Nanobody variants against a Phytophthora RxLR effector

The target is an RxLR effector protein from Phytophthora: MWAKNTHVVKSLVDTRKVAKAKKLYTQGASYHAFLKANISPEQLYRALDLERDMRNAMKFDGNWASLHNNPRFMIWRKYDTIWTGVQNKKMGVV

The starting nanobody, numbered sequentially along its chain: QVQLQESGGGLVQAGSSLRLACAATGSNFDRLLIGWYRQAPGKQRGMVAIILTAGIIGYADSVKGRFTISRDNAKNTVYLQMNSLKPEDTATYYCHANEFILTATDPETYYYWGQGTQVTVSS

In silico complex, binder last:
């Protein structure tokens, strides 16, 4: 396998992970499925297009309320919490 | 319970730089979503910058390119580097943290605020 740049190869893998996360999300997959597919919270964040929601919250709301009423943000927040716990120490997530 | 302590504010001239720090104690720092807000007299408190646990960063349009938020988990501290300061940046700057706790049923969400640090930028 040839790659001109390590960042180019990582970017292609990252794009496939974002697509996988979006597919898992539309299928209603469990958080365990995201963990098994090695989907990072950043990849899920992009798969759910949360950058737009964050920008709007920063522009109009000035707090977390609009994000906490957003089902896609709450899915991300729960997964991020589970992922962080798995990475740092064993949590009751398995 | 999370406690937040801001530092690094002051009076500076336009074009200067300042670095704010927010030290957190109490709960697990690595699960906190942390940001900086600011409030000028007579205005609503507004979000300036946030940093998520995954290193995802957001900035208000008014500070993009001038401010940089960063996180040091070893020191339980979030920094706001403020470059090219303008009089319009004059405000009380508040550190804010969001804690999200998974339970067997509904998750619990908590918000914490520091006491604020004053930044004054003279022309």
């Amino acid at each position: 396998m040839w790659a001109k740049n390590t960042h180019v190869v990582k970017s292609l893998v990252d794009t496939r992970k974002v697509a996988k996360a979006k597919k898992l999300y539309t299928q209603g997959a469990s958080y365990h499925a995201f963990l098994k597919a090695n989907i990072s919270p950043e990849q899920l964040y992009r798969a759910l297009d949360l950058e737009r929601d964050m920008r709007n919250a920063m522009k109009f709301d000035g707090n977390w309320a609009s994000l906490h009423n957003n089902p896609r943000f709450m899915i991300w927040r729960k997964y991020d919490t589970i992922w962080t716990g798995v990475q740092n120490k064993k949590m009751g997530v398995v | 319970q999370v406690q937040l302590q801001e530092s690094g504010g002051g009076l500076v001239q336009a074009g200067s730089s300042l670095r704010l720090a927010c030290a957190a104690t109490g709960s697990n720092f690595d699960r906190l979503l942390i940001g900086w807000y600011r409030q000028a007299p007579g205005k609503q408190r507004g979000m300036v910058a946030i940093i998520l646990t995954a290193g995802i960063i957001g900035y208000a349009d008014s500070v993009k390119g001038r401010f940089t938020i960063s996180r040091d988990n070893a020191k339980n501290t979030v920094y706001l580097q403020m470059n090219s300061l303008k009089p319009e940046d004059t405000a009380t700057y508040y550190c804010h943290a969001n804690e999200f706790i998974l339970t067997a049923t509904d998750p619990e969400t908590y918000y914490y605020w520091g006491q604020g640090t004053q930044v004054t930028v003279s022309s």

All structures and outcomes here are model predictions, not experimental results.

T109I, in the binder's CDR3, is a predicted improvement on the starting design. Both side chains lie against target H68, and binder L33 now also reaches target W76. The more hydrophobic isoleucine may suit the histidine ring better. This mutant becomes the reference, the best design so far and the base for further changes.

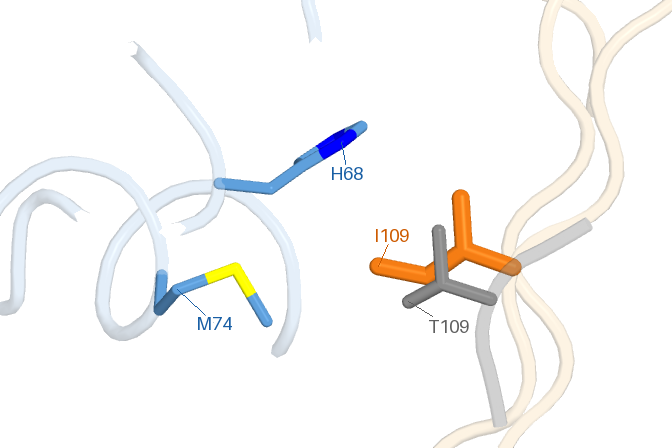
T109I beside target H68 and M74, with the old side chain gray, the new one orange and target residues blue. Dashes in these pictures mark polar contacts in a single prediction; the text follows the consensus of the predictions, so the two can differ.

The interaction made by the L52D mutant is predicted to be far weaker than that of the reference, and the model cannot place the binder reliably. In the reference, this CDR2 leucine nestles among target Y45, M54, W64 and W76. Burying a charge in such a hydrophobic patch is probably costly.

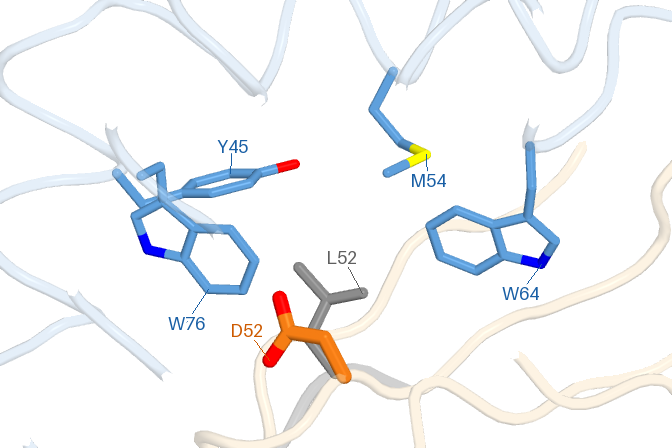
L52D laid onto the reference pose, with target Y45, M54, W64 and W76.

Against the target, N98L is predicted to perform worse than the reference. The CDR3 asparagine touches target W64 and hydrogen bonds to target R77 through both backbone and side chain. Leucine keeps the backbone bond but trades W64 for target H68, and binder Y111 also loses W64. It may fit this partly polar site poorly.

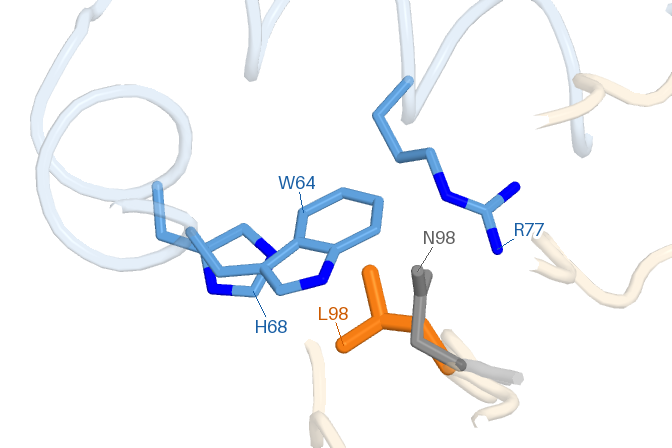
N98L with target W64, H68 and R77.

When introduced into the reference, N98K/F100Y severely impairs predicted binding, leaving no dependable pose. In CDR3, binder N98 had bonded to target R77, and F100 had rested against target M74, R77, K78 and T81. Repulsion between the new lysine and R77 is plausible, though this pair cannot separate the two changes.

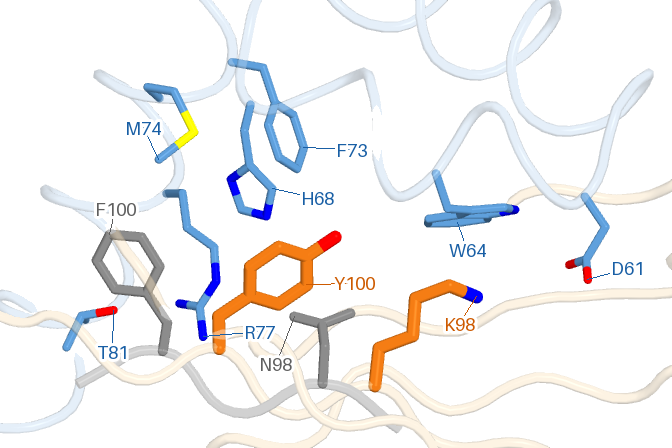
N98K/F100Y with target D61, W64, H68, F73, M74, R77 and T81.

The binder bearing L52F/I56L, both in CDR2, is expected to engage the target less tightly than the reference does. F52 keeps target M54 and W76 but loses Y45 and W64, while L56 retains the isoleucine's contacts with target E42, Y45 and W76. The ring may be too bulky for its site, although either change could contribute.

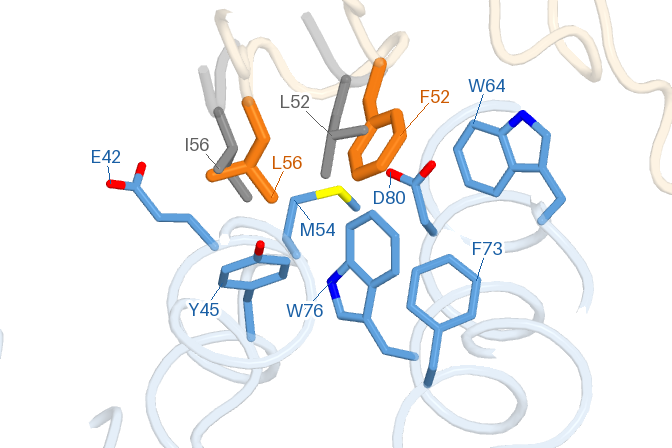
L52F/I56L with target E42, Y45, M54, W64, F73, W76 and D80.

I56T is a predicted regression from the reference. Of the isoleucine's partners on the target, threonine keeps Y45 and loses E42 and W76. It is branched like isoleucine but shorter and more polar, and seems unable to cover the same surface.

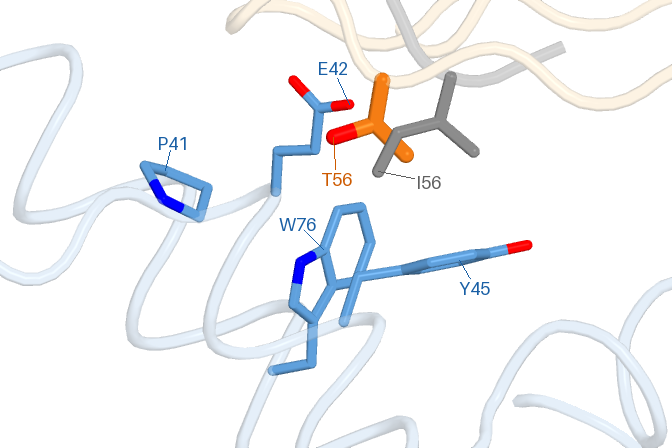
I56T with target P41, E42, Y45 and W76.

The modelled interaction of D30N/L102Q keeps about the strength of the reference. In CDR1, binder D30 only grazes target T84 and N88, and asparagine finds no lasting partner. In CDR3, L102 lies along target K78, T81 and I82, whereas glutamine just brushes K78. These contacts may be dispensable, or offset by new ones such as binder I109 with target M74. The reference stays.

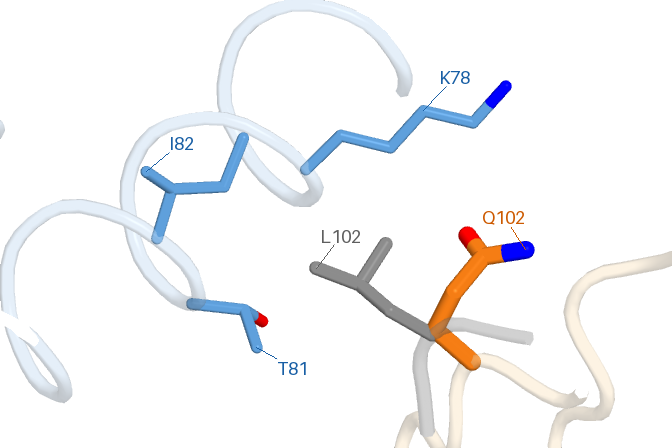
L102Q with target K78, T81 and I82.

F100Y/I109T is predicted to perform roughly on par with the reference, and is not kept. Tyrosine preserves the phenylalanine's contacts with target M74, R77, K78 and T81, while the restored threonine only skims target H68. Binder framework residues Y37 and M47 gain hydrogen bonds to the backbone of the target loop at W64 and G62. Tyrosine appears tolerated, which points toward the lysine in N98K/F100Y.

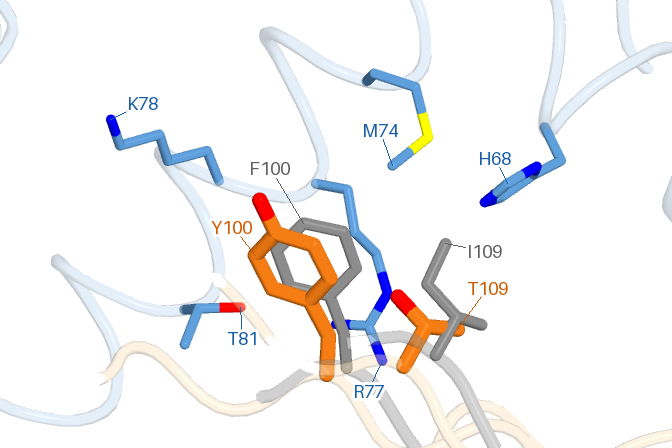
F100Y/I109T with target H68, M74, R77, K78 and T81.

Introducing A54L/F100N greatly impairs predicted binding relative to the reference. In CDR2, leucine reaches target P41 and W83, where alanine had made only glancing contacts. Binder N100 stays against target R77 and hydrogen bonds to T81, but gives up M74 and K78. Losing the ring's broad surface is a likely cost, though crowding by the leucine is also possible.

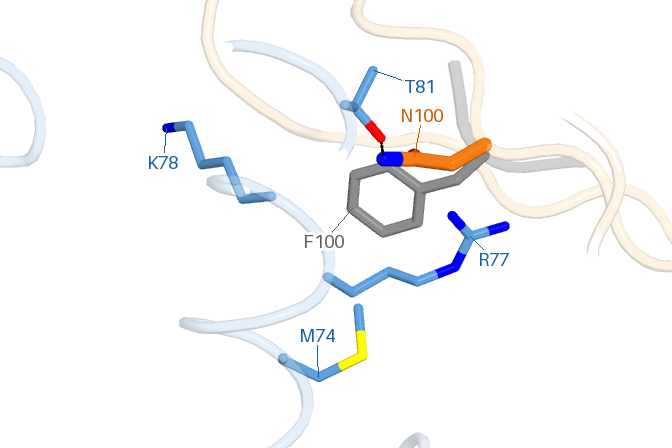
F100N with target M74, R77, K78 and T81.

The binder bearing L33D/N98A is expected to engage the target about as tightly as the reference, which stays. In CDR1, leucine touches target W64, W76 and R77; aspartate keeps W64, loses W76 and forms a salt bridge with R77. Binder A98 retains W64 but neither hydrogen bond to R77. The salt bridge may compensate for those bonds.

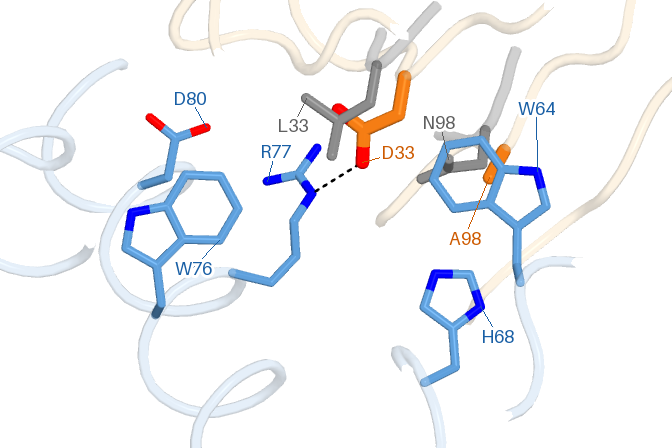
L33D/N98A with target W64, H68, W76, R77 and D80.

I56F is predicted to be a step down from the reference. The ring keeps target Y45 but shifts toward E51 and M54, leaving E42 and W76. Hydrophobicity alone seems insufficient here, and shape probably matters too.

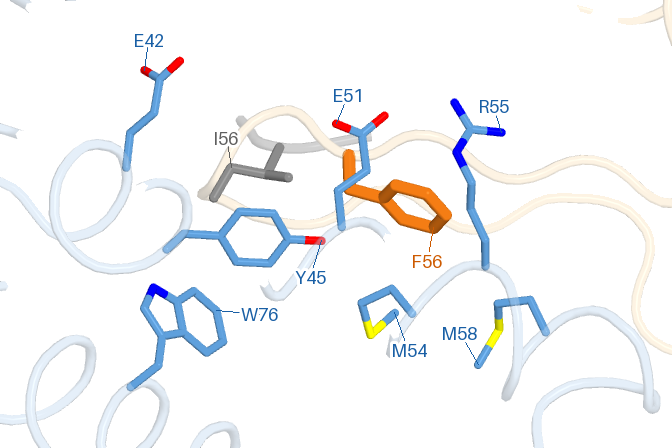
I56F with target E42, Y45, E51, M54, R55, M58 and W76.

The L33V/E99N interaction loses a great deal of predicted strength against the reference, and no convincing pose emerges. Valine shortens the side chain that had reached target W64, W76 and R77, while asparagine removes a CDR3 negative charge at the fringe of R77. Either could matter, and the old contacts do not explain so large a drop.

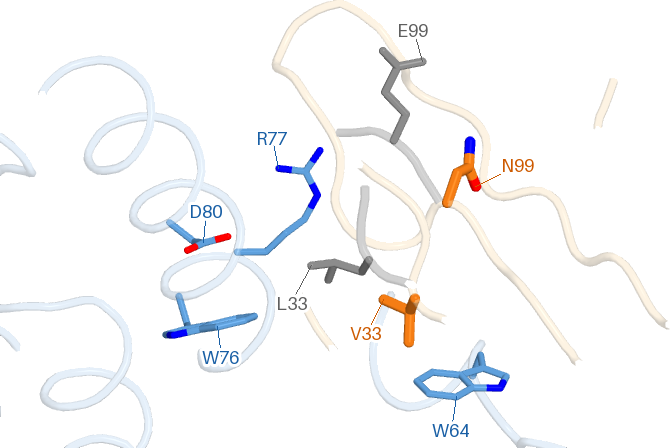
L33V/E99N with target W64, W76, R77 and D80.

N98E is predicted to perform about as well as the reference. Glutamate keeps target W64, adds a hydrogen bond to target H68, and replaces the hydrogen bonds to target R77 with a salt bridge. An acid suits the arginine, but the exchange appears even, and asparagine is retained.

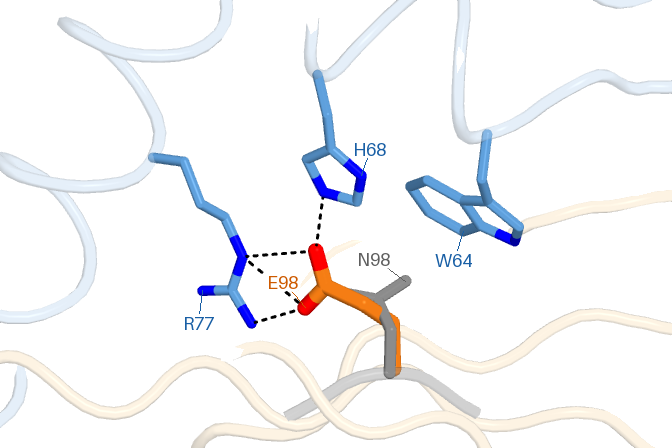
N98E with target W64, H68 and R77.

When added to the reference, I56D/Y111K sharply impairs predicted binding, and the complex can no longer be modelled with confidence. Aspartate would put a negative charge beside target E42. In CDR3, lysine removes a ring that had touched target W64 and H68 and hydrogen bonded to H68. Both are plausible liabilities.

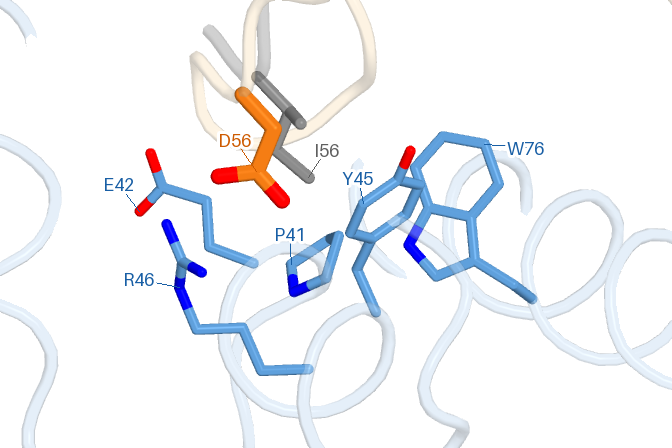
I56D laid onto the reference pose, with target P41, E42, Y45, R46 and W76.

The binder bearing L33K/E108R is expected to engage the target more tightly than the reference does. Lysine gives up target W64 and W76, stays against R77 and forms a salt bridge with D80. Binder T53 moves its hydrogen bond from D80 to target E42, and binder L52 gains target F73. CDR3 position 108 has no lasting target contact as either residue. The salt bridge is the more visible explanation, but neither change is tested alone. Both are carried forward with T109I as the new reference.

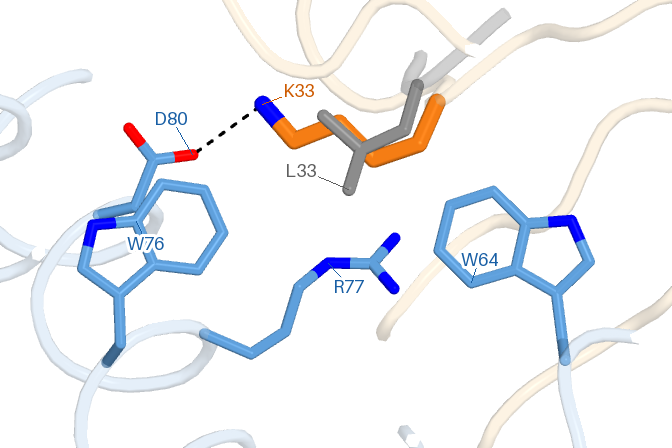
L33K with target W64, W76, R77 and D80.

Y59Q/L102Y makes essentially no predicted difference from this reference and is not adopted. Binder position 59, in CDR2, only brushes target M58 before and after, and tyrosine at 102 meets target K78 as leucine does. Both positions seem peripheral.

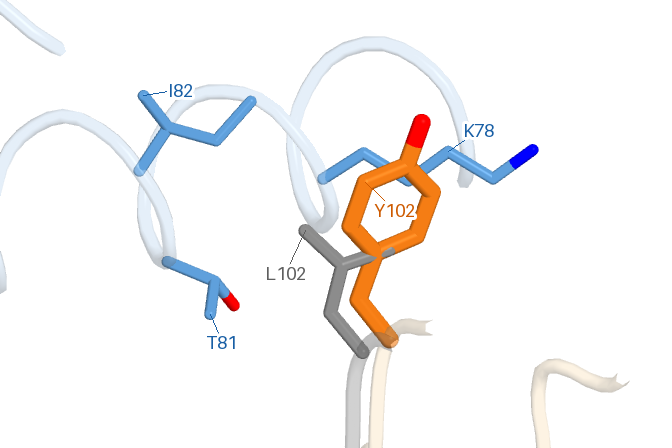
L102Y with target K78, T81 and I82.

The interaction made by I50L keeps roughly the computed strength of the reference. This CDR2 side chain holds on to target W64 and swaps target M58 for M54, while binder L52 loses target Y45. Either isomer appears to fill the hydrophobic site adequately, and isoleucine stays.

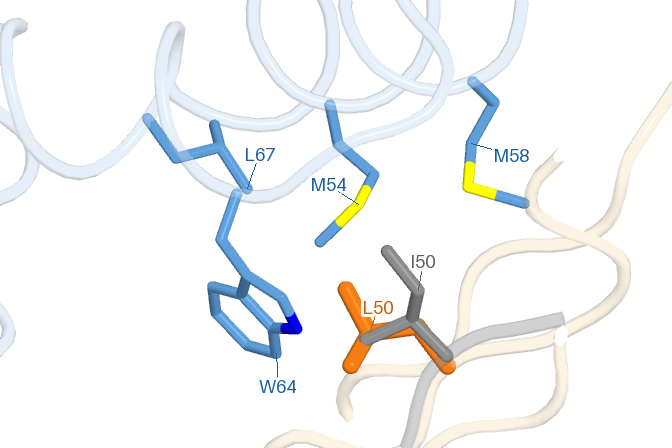
I50L with target M54, M58, W64 and L67.

Y59A/N98F is predicted to perform far worse than the reference, with no trustworthy placement on the target. Binder Y59 had hardly reached target M58, whereas N98 had sat among target W64, H68 and R77. A large nonpolar ring there is the likelier problem, in keeping with N98L, but the alanine cannot be ruled out.

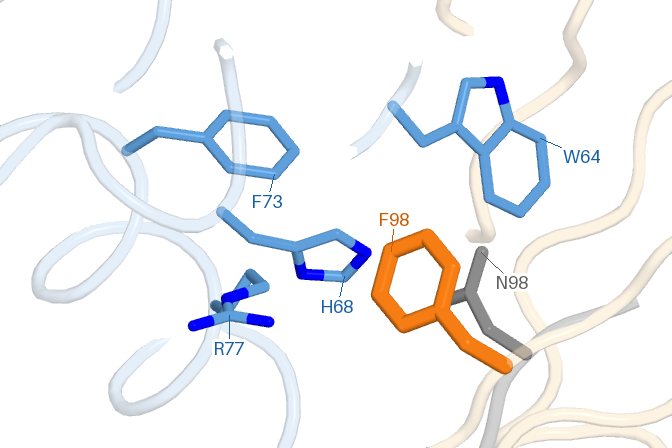
N98F with target W64, H68, F73 and R77.

Introducing I56P leaves predicted binding far below the reference, with the pose unresolved. Proline removes the side chain that spanned target E42, Y45 and W76, and its constrained backbone may also distort CDR2.

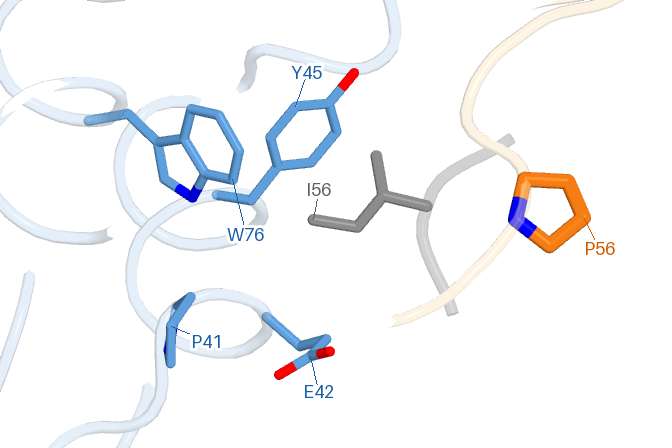
I56P laid onto the reference pose, with target P41, E42, Y45 and W76.

The best design overall is L33K/E108R/T109I, which is predicted to bind far better than the starting nanobody, with a confidently modelled interface: QVQLQESGGGLVQAGSSLRLACAATGSNFDRLKIGWYRQAPGKQRGMVAIILTAGIIGYADSVKGRFTISRDNAKNTVYLQMNSLKPEDTATYYCHANEFILTATDPRIYYYWGQGTQVTVSS

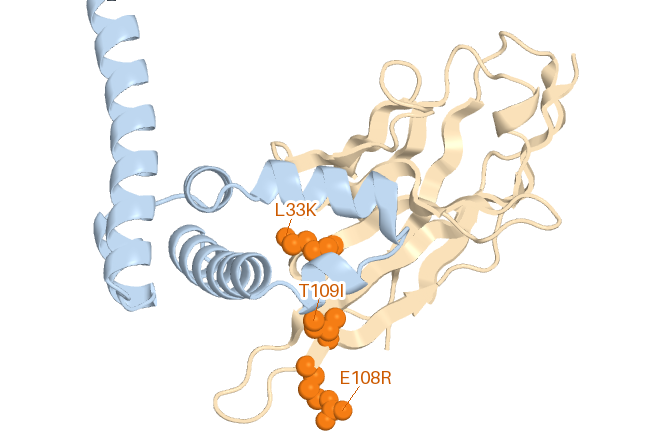
The final complex, with the target pale blue, the binder pale orange and the side chains that differ from the start as orange spheres.

The predictions favor medium-sized aliphatic side chains in CDR2, against the target's largely hydrophobic surface of Y45, M54, M58, W64, F73 and W76. That means leucine at binder 52, isoleucine at 56, and either at 50. Aspartate at 52 and threonine, phenylalanine or proline at 56 each fare worse on their own. Binder M47 and H96 also meet the target loop around W64, but are never varied.

In CDR3, the predictions favor an aromatic ring at binder 100 against target M74, R77, K78 and T81, and isoleucine at 109 against target H68 and M74. Y111, which hydrogen bonds to H68, is best retained, though its only replacement comes paired with I56D. Binder 98, beside target R77, accepts asparagine or glutamate, and alanine when accompanied by D33. Mutants with leucine, phenylalanine or lysine there all fall back, the last two alongside other changes.

At binder 33, the favored design reaches target D80 with a lysine, in combination with R108. Binder positions 30, 59 and 102 look more forgiving. Above all, the predictions argue against putting charge into the hydrophobic CDR2 contact, or a bulky nonpolar or positive side chain at binder 98.